# Reading substitutions in a minibinder against a Thermus protein

The target is a chemoreceptor zinc-binding domain-containing protein from Thermus, possibly just one domain of it.

Target sequence: MLEAIVLAHLRYLENVERFMEGGPEPALTPPTECSLGRWLAGEGRGAYGHLPAFQEVVSLHERFHSLTAEAVSLKQEGKEAEARERMNEAYRLFGRIEHLLLRLDEERL

Starting binder: SREERIAEIARLLAEDPQPLYAELARRVDKLHAKPRSPGRRAYLDALRDFVIAVSRRSIARNQ

Backbone model:
């Protein structure tokens, strides 16, 4: 379950990165419709919703999607450095999300 | 239930314990060809750690 969610977001980030490099405009999935967003609203909430780490994932995930959307918009405006700053932060946030997901998974064991 | 989710995670990992690792290997090669920002490097490090931890749990459960 969690591995498939992480893989889907790796692919999402790759598509956004390809756009930053001059490729086609990516499809920007809303935070409520992506695999992590659905898990957070459903089974993930049921299993982990009482844990502070879960709420941190919810917050970081919303910000992650906002940052990638801002990066795409800034790139379209020709603001290359600012777009890259947003992407740098988006990467950092999802790295933190991956760490928190591991912690949640360990709490079940 | 909690037990059902643990079993589902174990089943997914046991079906192909290498899928994220194989994908990581391909992506690491591709991404190493490009400049690394601090955030991108942190992301890739965390992704590798995630894949390793998941793979180790899958191996441990299959022994």
């Amino acid at each position: 379950m969690l591995e498939a969610i992480v893989l889907a977001h790796l692919r999402y980030l790759e598509n956004v990165e390809r756009f930053m490099e001059g490729g086609p405009e990516p499809a920007l999935t809303p935070p409520t419709e992506c695999s992590l967003g659905r898990w957070l609203a459903g089974e993930g909430r049921g299993a982990y919703g009482h844990l502070p780490a879960f709420q941190e994932v919810v917050s970081l995930h919303e910000r992650f999607h906002s940052l990638t959307a801002e990066a795409v918009s800034l790139k379209q405006e020709g603001k290359e450095a600012e777009a890259r700053e947003r992407m740098n932060e988006a990467y950092r946030l999802f790295g933190r999300i991956e760490h928190l997901l591991l912690r949640l998974d360990e709490e079940r064991l | 239930s909690r037990e059902e989710r643990i079993a589902e995670i174990a089943r997914l990992l046991a079906e192909d314990p290498q899928p994220l690792y194989a994908e990581l290997a391909r992506r690491v090669d591709k991404l190493h060809a490009k400049p690394r920002s601090p955030g991108r490097r942190a992301y890739l490090d965390a992704l590798r750690d995630f894949v390793i931890a998941v793979s180790r749990r899958s191996i441990a459960r299959n022994q």

All structures and binding changes here are computed rather than measured, reflecting how a structure prediction model rates each variant's interface.

## 1. What does G39S do early in helix 3?

Binder G39 has no side chain and uses its backbone to hydrogen-bond with target N88. With serine in its place, the variant ranks worse, so the starting design remains the template, the design on which the next variant is built. The model cannot place this variant with confidence, leaving no reliable contacts to explain the drop.

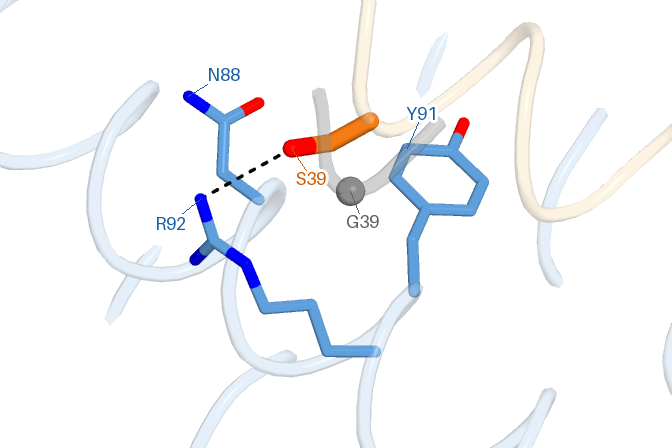
Binder substitution G39S, with the old residue in gray, the new side chain in orange and target N88, Y91 and R92 in blue. Throughout, dashed lines are the polar contacts of just the one model drawn; the text goes by what most predictions agree on, which may be fewer bonds.

## 2. How does Y43M compare with the aromatic original?

Binder Y43, in helix 3, lies against target L10, L13, Y91, F94 and E98. Methionine increases predicted affinity greatly, and Y43M joins the template.

M43 touches target L10, Y91, F94 and G95. Elsewhere, binder R27 now meets target R11, binder A46 reaches target E98, and binder D49 hydrogen-bonds to target H99. A flexible, nonpolar chain probably fits this largely hydrophobic patch better than a rigid ring, letting the helices settle together.

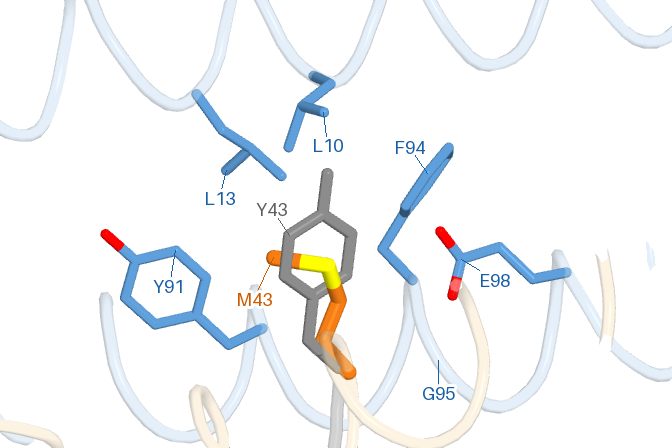
Y43M among target L10, L13, Y91, F94, G95 and E98.

## 3. What follows from R27E/L47F/V54L?

In binder helix 2, R27 touches target L10 and R11 and forms a salt bridge with E14. In helix 3, L47 contacts target L10 and E98, and V54 meets target E3. The variant ranks far worse and is dropped.

Binder E27 has no bridge to target E14, F47 adds target V6, and L54 stays on target E3, while binder F50 loses target L102. Charge repulsion near E14 or crowding by the new ring could be responsible, but this variant cannot separate them.

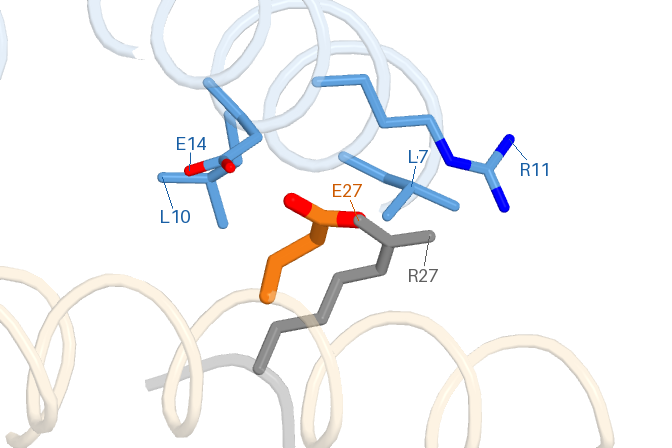
R27E beside target L7, L10, R11 and E14.

## 4. Does the charge removed by R57Q matter?

Binder R57, late in helix 3, forms a salt bridge with target D105. Predicted affinity decreases sharply with glutamine, so arginine stays. Q57 still hydrogen-bonds to target D105 and touches L109, which suggests that a neutral hydrogen bond is a poor replacement for a charge pair on this acidic stretch.

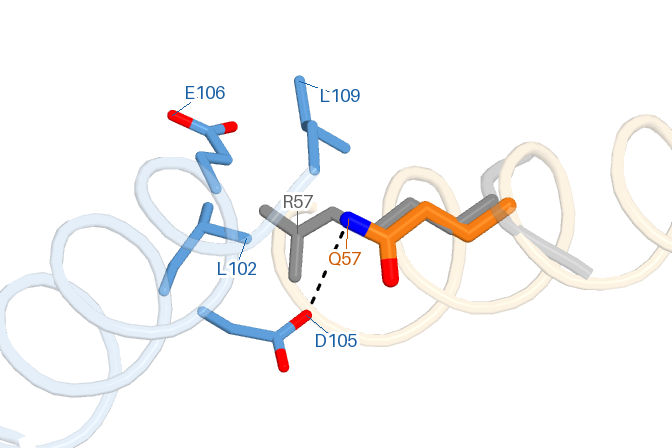
R57Q with target L102, D105, E106 and L109.

## 5. How does R27L/S37N/A46S fare?

Binder R27 pairs with target E14, loop residue S37 hydrogen-bonds to target N88, and A46 in helix 3 rests against target G95, E98 and H99. This combination ranks far worse, and the template stands.

Binder L27 touches target E14 but cannot form a salt bridge, and N37 touches target N88 without the hydrogen bond. S46 bonds to the backbone of target G95 but leaves E98 and H99. Any of these losses could contribute.

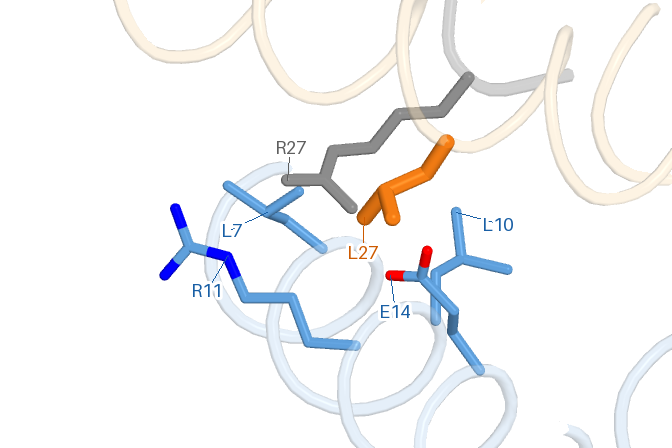
R27L next to target L7, L10, R11 and E14.

## 6. What happens with G39E?

Glutamate replaces the binder glycine whose backbone bonds to target N88. The result is a large decrease in predicted affinity, and G39 is retained.

E39 lies against target N88 without that bond. The binder shifts, and its M43 loses target L10. Since serine also ranks below glycine, this close approach probably leaves little room for a side chain.

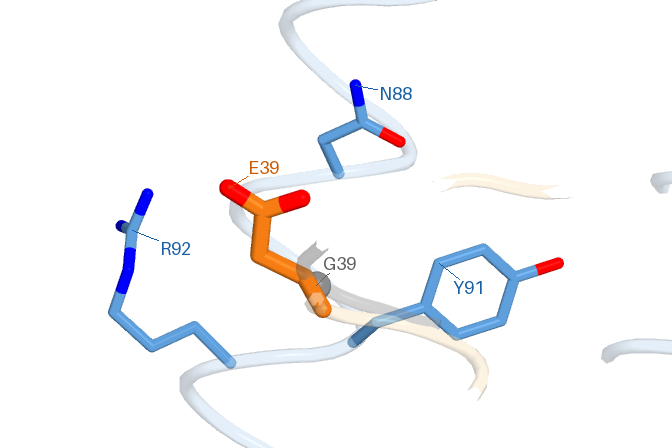
G39E near target N88, Y91 and R92.

## 7. Where does R27F/S37D/S55M rank?

Binder R27 bridges to target E14 but sits near the similarly charged R11. Binder S37 bonds to target N88, while S55 in helix 3 has no consistent target contact. The variant ranks better, and all three substitutions enter the template.

F27 spreads across target L7, L10, R11 and E14, D37 forms a salt bridge with target R84, and M55 finds no lasting partner. Binder E23 and K30 gain bridges to target R11 and E14, respectively. Both ring packing and charge pairing may help, though no substitution can take sole credit.

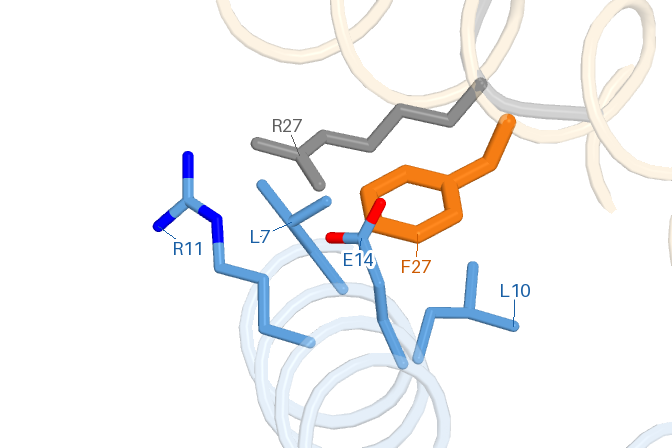
R27F with target L7, L10, R11 and E14.

## 8. What difference does P38E make?

Binder P38, at the start of helix 3, only grazes target N88. Predicted affinity is essentially unchanged with glutamate, and the template keeps proline. E38 forms a salt bridge with target R92, but the one between binder D37 and target R84 disappears, so gain and loss may cancel.

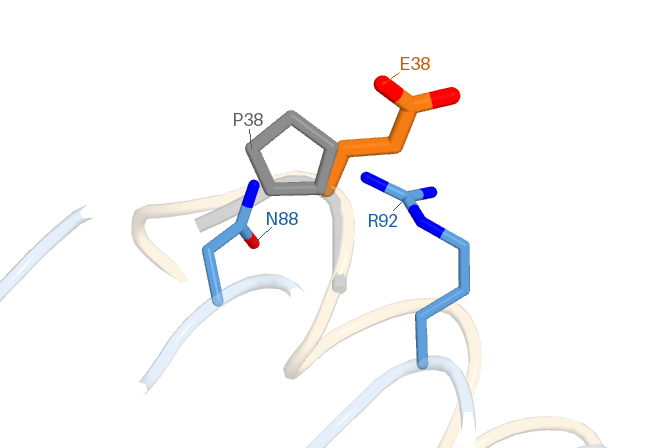
P38E beside target N88 and R92.

## 9. What is the effect of F27Y/M43F/A46S?

Binder F27 covers target L7, L10, R11 and E14, M43 occupies the patch around target F94, and A46 meets target G95, E98 and H99. The variant ranks far worse and is set aside.

Y27 keeps the ring's contacts and adds a hydrogen bond to target E14. F43 exchanges target L13 and G95 for E98, and S46 retains only target G95. A ring at binder position 43 is a plausible liability, given the earlier tyrosine comparison, but it is not isolated here.

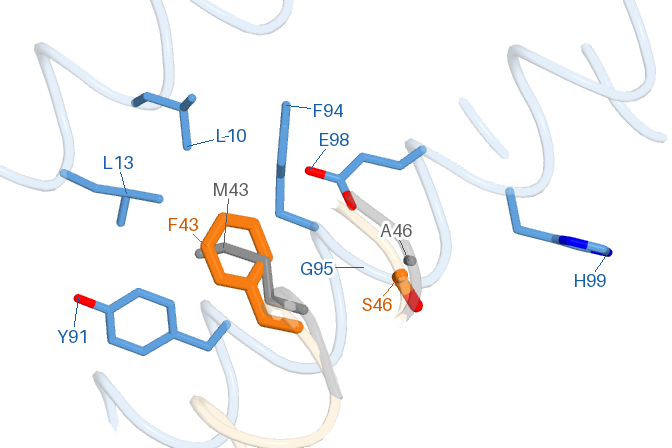
M43F and A46S with target L10, L13, Y91, F94, G95, E98 and H99.

## 10. How does the pair F27L/A46S perform?

Binder F27 spans the target surface from L7 to E14, and A46 sits against target G95, E98 and H99. Predicted affinity decreases, so neither substitution is kept.

L27 touches only target L7, while S46 hydrogen-bonds to target E98 and the backbone of G95. The new polar bonds apparently do not make up for reduced packing.

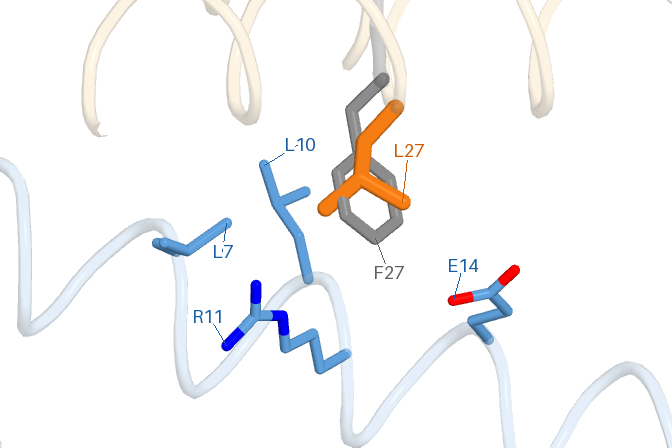
F27L, from the paired variant, near target L7, L10, R11 and E14.

## 11. And F27L alone?

This time only binder F27, with its contacts to target L7, L10, R11 and E14, is replaced. The variant ranks worse, leaving the template as it is.

L27 reaches just target L10, so leucine probably covers too little of this surface. Because the drop occurs without A46S, the serine's own effect remains unclear.

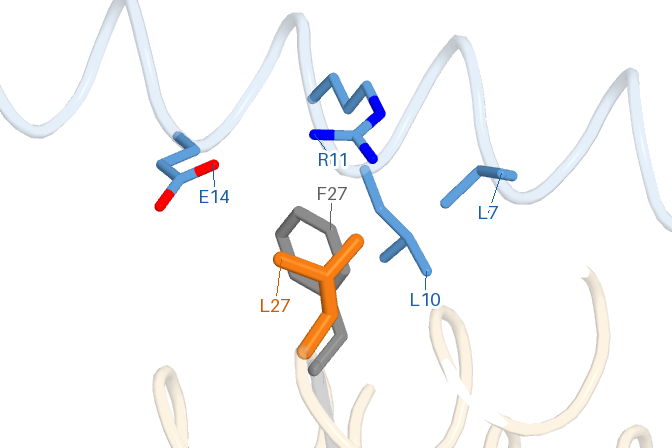
F27L alone, with target L7, L10, R11 and E14.

## 12. What does L47F do by itself?

Binder L47 nestles against target L10 and E98, with a backbone hydrogen bond to the latter. Predicted affinity decreases steeply, and leucine stays.

F47 keeps the bond and reaches target V6 but stops packing against E98. Binder L20 also loses target L7, and binder M43 loses target L13. The bulkier ring may be wedging neighboring surfaces apart.

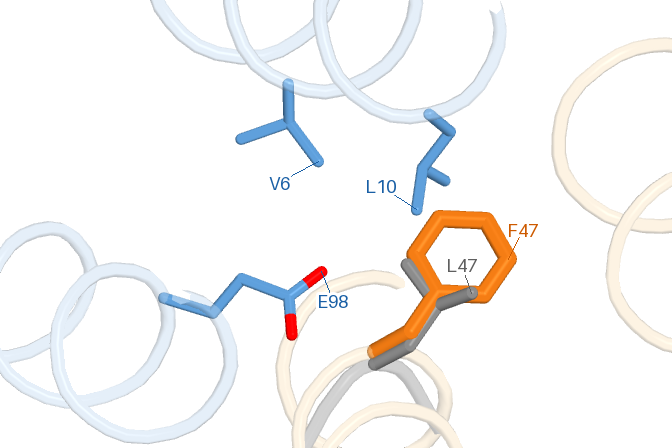
L47F among target V6, L10 and E98.

## 13. How does the isomer swap L24I rank?

Binder L24, in helix 2, leans on target L7. Isoleucine ranks far worse and is not adopted.

I24 still touches target L7, while binder A46 loses target E98 and binder K34 gains a bridge to target E21. These contacts do not readily explain so large a drop. Branching closer to the backbone may suit the helix less well.

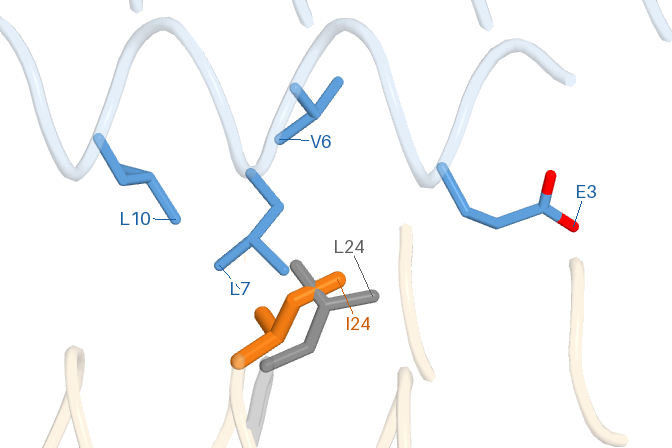
L24I near target E3, V6, L7 and L10.

## 14. What comes of M43F/F50Y?

Binder M43 contacts target L10, L13, Y91, F94 and G95. Further along helix 3, F50 contacts target L2, E3, V6 and L102. Together, the substitutions greatly decrease predicted affinity, and both are discarded.

F43 trades target G95 for E98, Y50 loses target L2 and E3, and binder D37 loses its bridge to target R84. The ring at position 43 is again a suspect, though the added hydroxyl at 50 could also disturb packing.

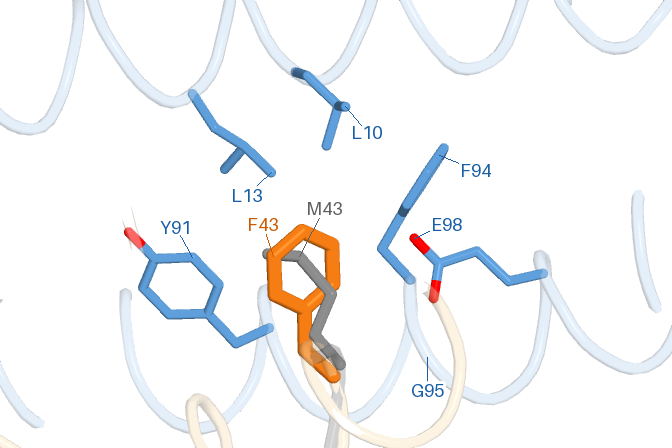
M43F with target L10, L13, Y91, F94, G95 and E98.

## 15. How does Y21H/F27R compare?

In binder helix 2, Y21 touches and hydrogen-bonds to target E3, while F27 lies across target L7, L10, R11 and E14. Predicted affinity increases, and this variant becomes the template.

H21 only brushes target E3. The restored R27 contacts target L7 and L10 and bridges to E14 in place of binder K30, despite the nearby positive charge of target R11. Binder L20 gains target A4, although binder F50 loses target L102. Arginine's combination of reach and charge may help, or the smaller histidine may ease the fit; neither is tested alone.

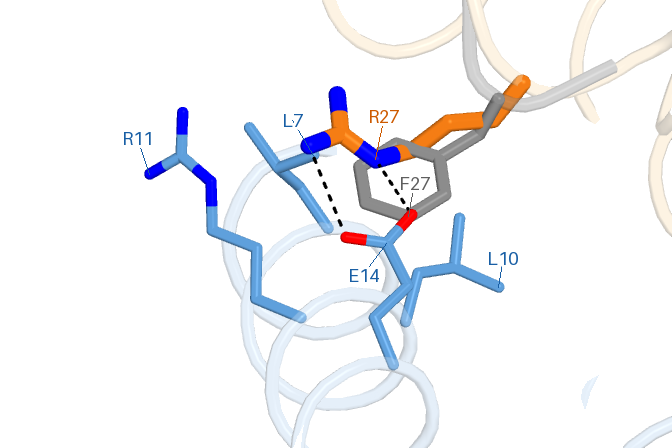
F27R beside target L7, L10, R11 and E14.

## 16. What does D37L/R41D change?

In this template, binder loop residue D37 makes only glancing contact with target R84 and N88, and R41 in helix 3 has no regular target partner. The variant ranks worse and is not carried forward.

L37 gains packing against target R84, N88 and Y91, while D41 remains unengaged. Binder R27 loses target L10, and binder P38 loses target N88. The extra local packing may come at the expense of fit elsewhere, though either substitution could be the cause.

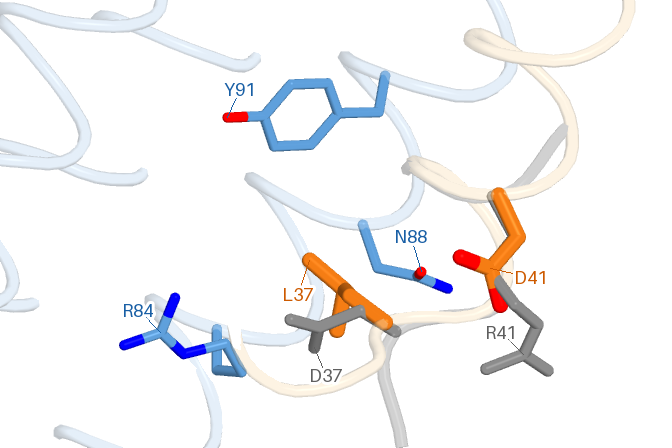
D37L and R41D with target R84, N88 and Y91.

## 17. Where does R40Y/L47R land?

Binder R40, in helix 3, bridges to target E17 and rests on Y91, while binder L47 meets target L10 and E98. This variant ranks far worse, so the template holds.

Y40 keeps target Y91 but forfeits the salt bridge. R47 gains a bridge to target E98, yet binder M43 loses target L10 and E98. Removing a charge pair and pushing a long, charged side chain into a hydrophobic patch are both plausible costs.

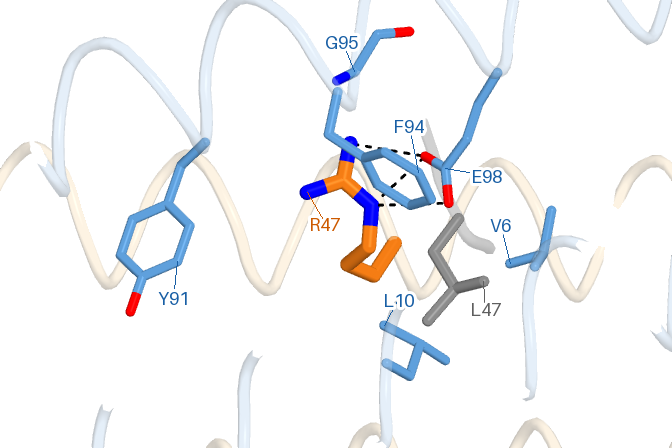
L47R among target V6, L10, Y91, F94, G95 and E98.

## What does this target want from a binder?

The best design is variant 15, which carries Y21H/S37D/Y43M/S55M and ranks far better than the start, with a confidently predicted interface.

Final binder: SREERIAEIARLLAEDPQPLHAELARRVDKLHAKPRDPGRRAMLDALRDFVIAVMRRSIARNQ

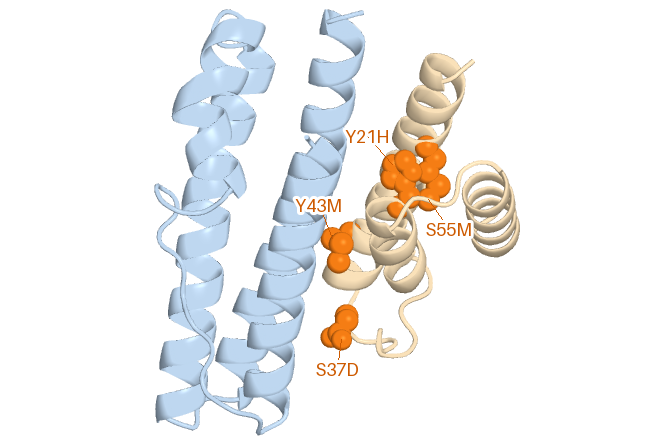
The final complex, with the target in pale blue, the binder in pale orange and side chains that differ from the start as orange spheres.

The predictions favor a closely fitted hydrophobic face on binder helix 3. That means flexible methionine at 43 against target L10, Y91 and F94, and leucine at 47 beside target L10 and E98. Binder A46 and F50 extend this face, though their replacements appear only in combinations. On helix 2, binder L20 and L24 cover target L7.

Around that core, the favored binder keeps glycine at 39 for the close approach to target N88, and arginine at 57 for target D105. Its R40 pairs with target E17, and its E23 with target R11. Binder position 27 appears to need reach, with arginine and phenylalanine each featuring in an improved variant.

The predictions argue against side chains at binder position 39, aromatic rings at 43 or 47, isoleucine at 24, leucine at 27 and loss of the charge at 57. They give little reason to add a hydrogen bond or salt bridge if it disturbs the packing already in place.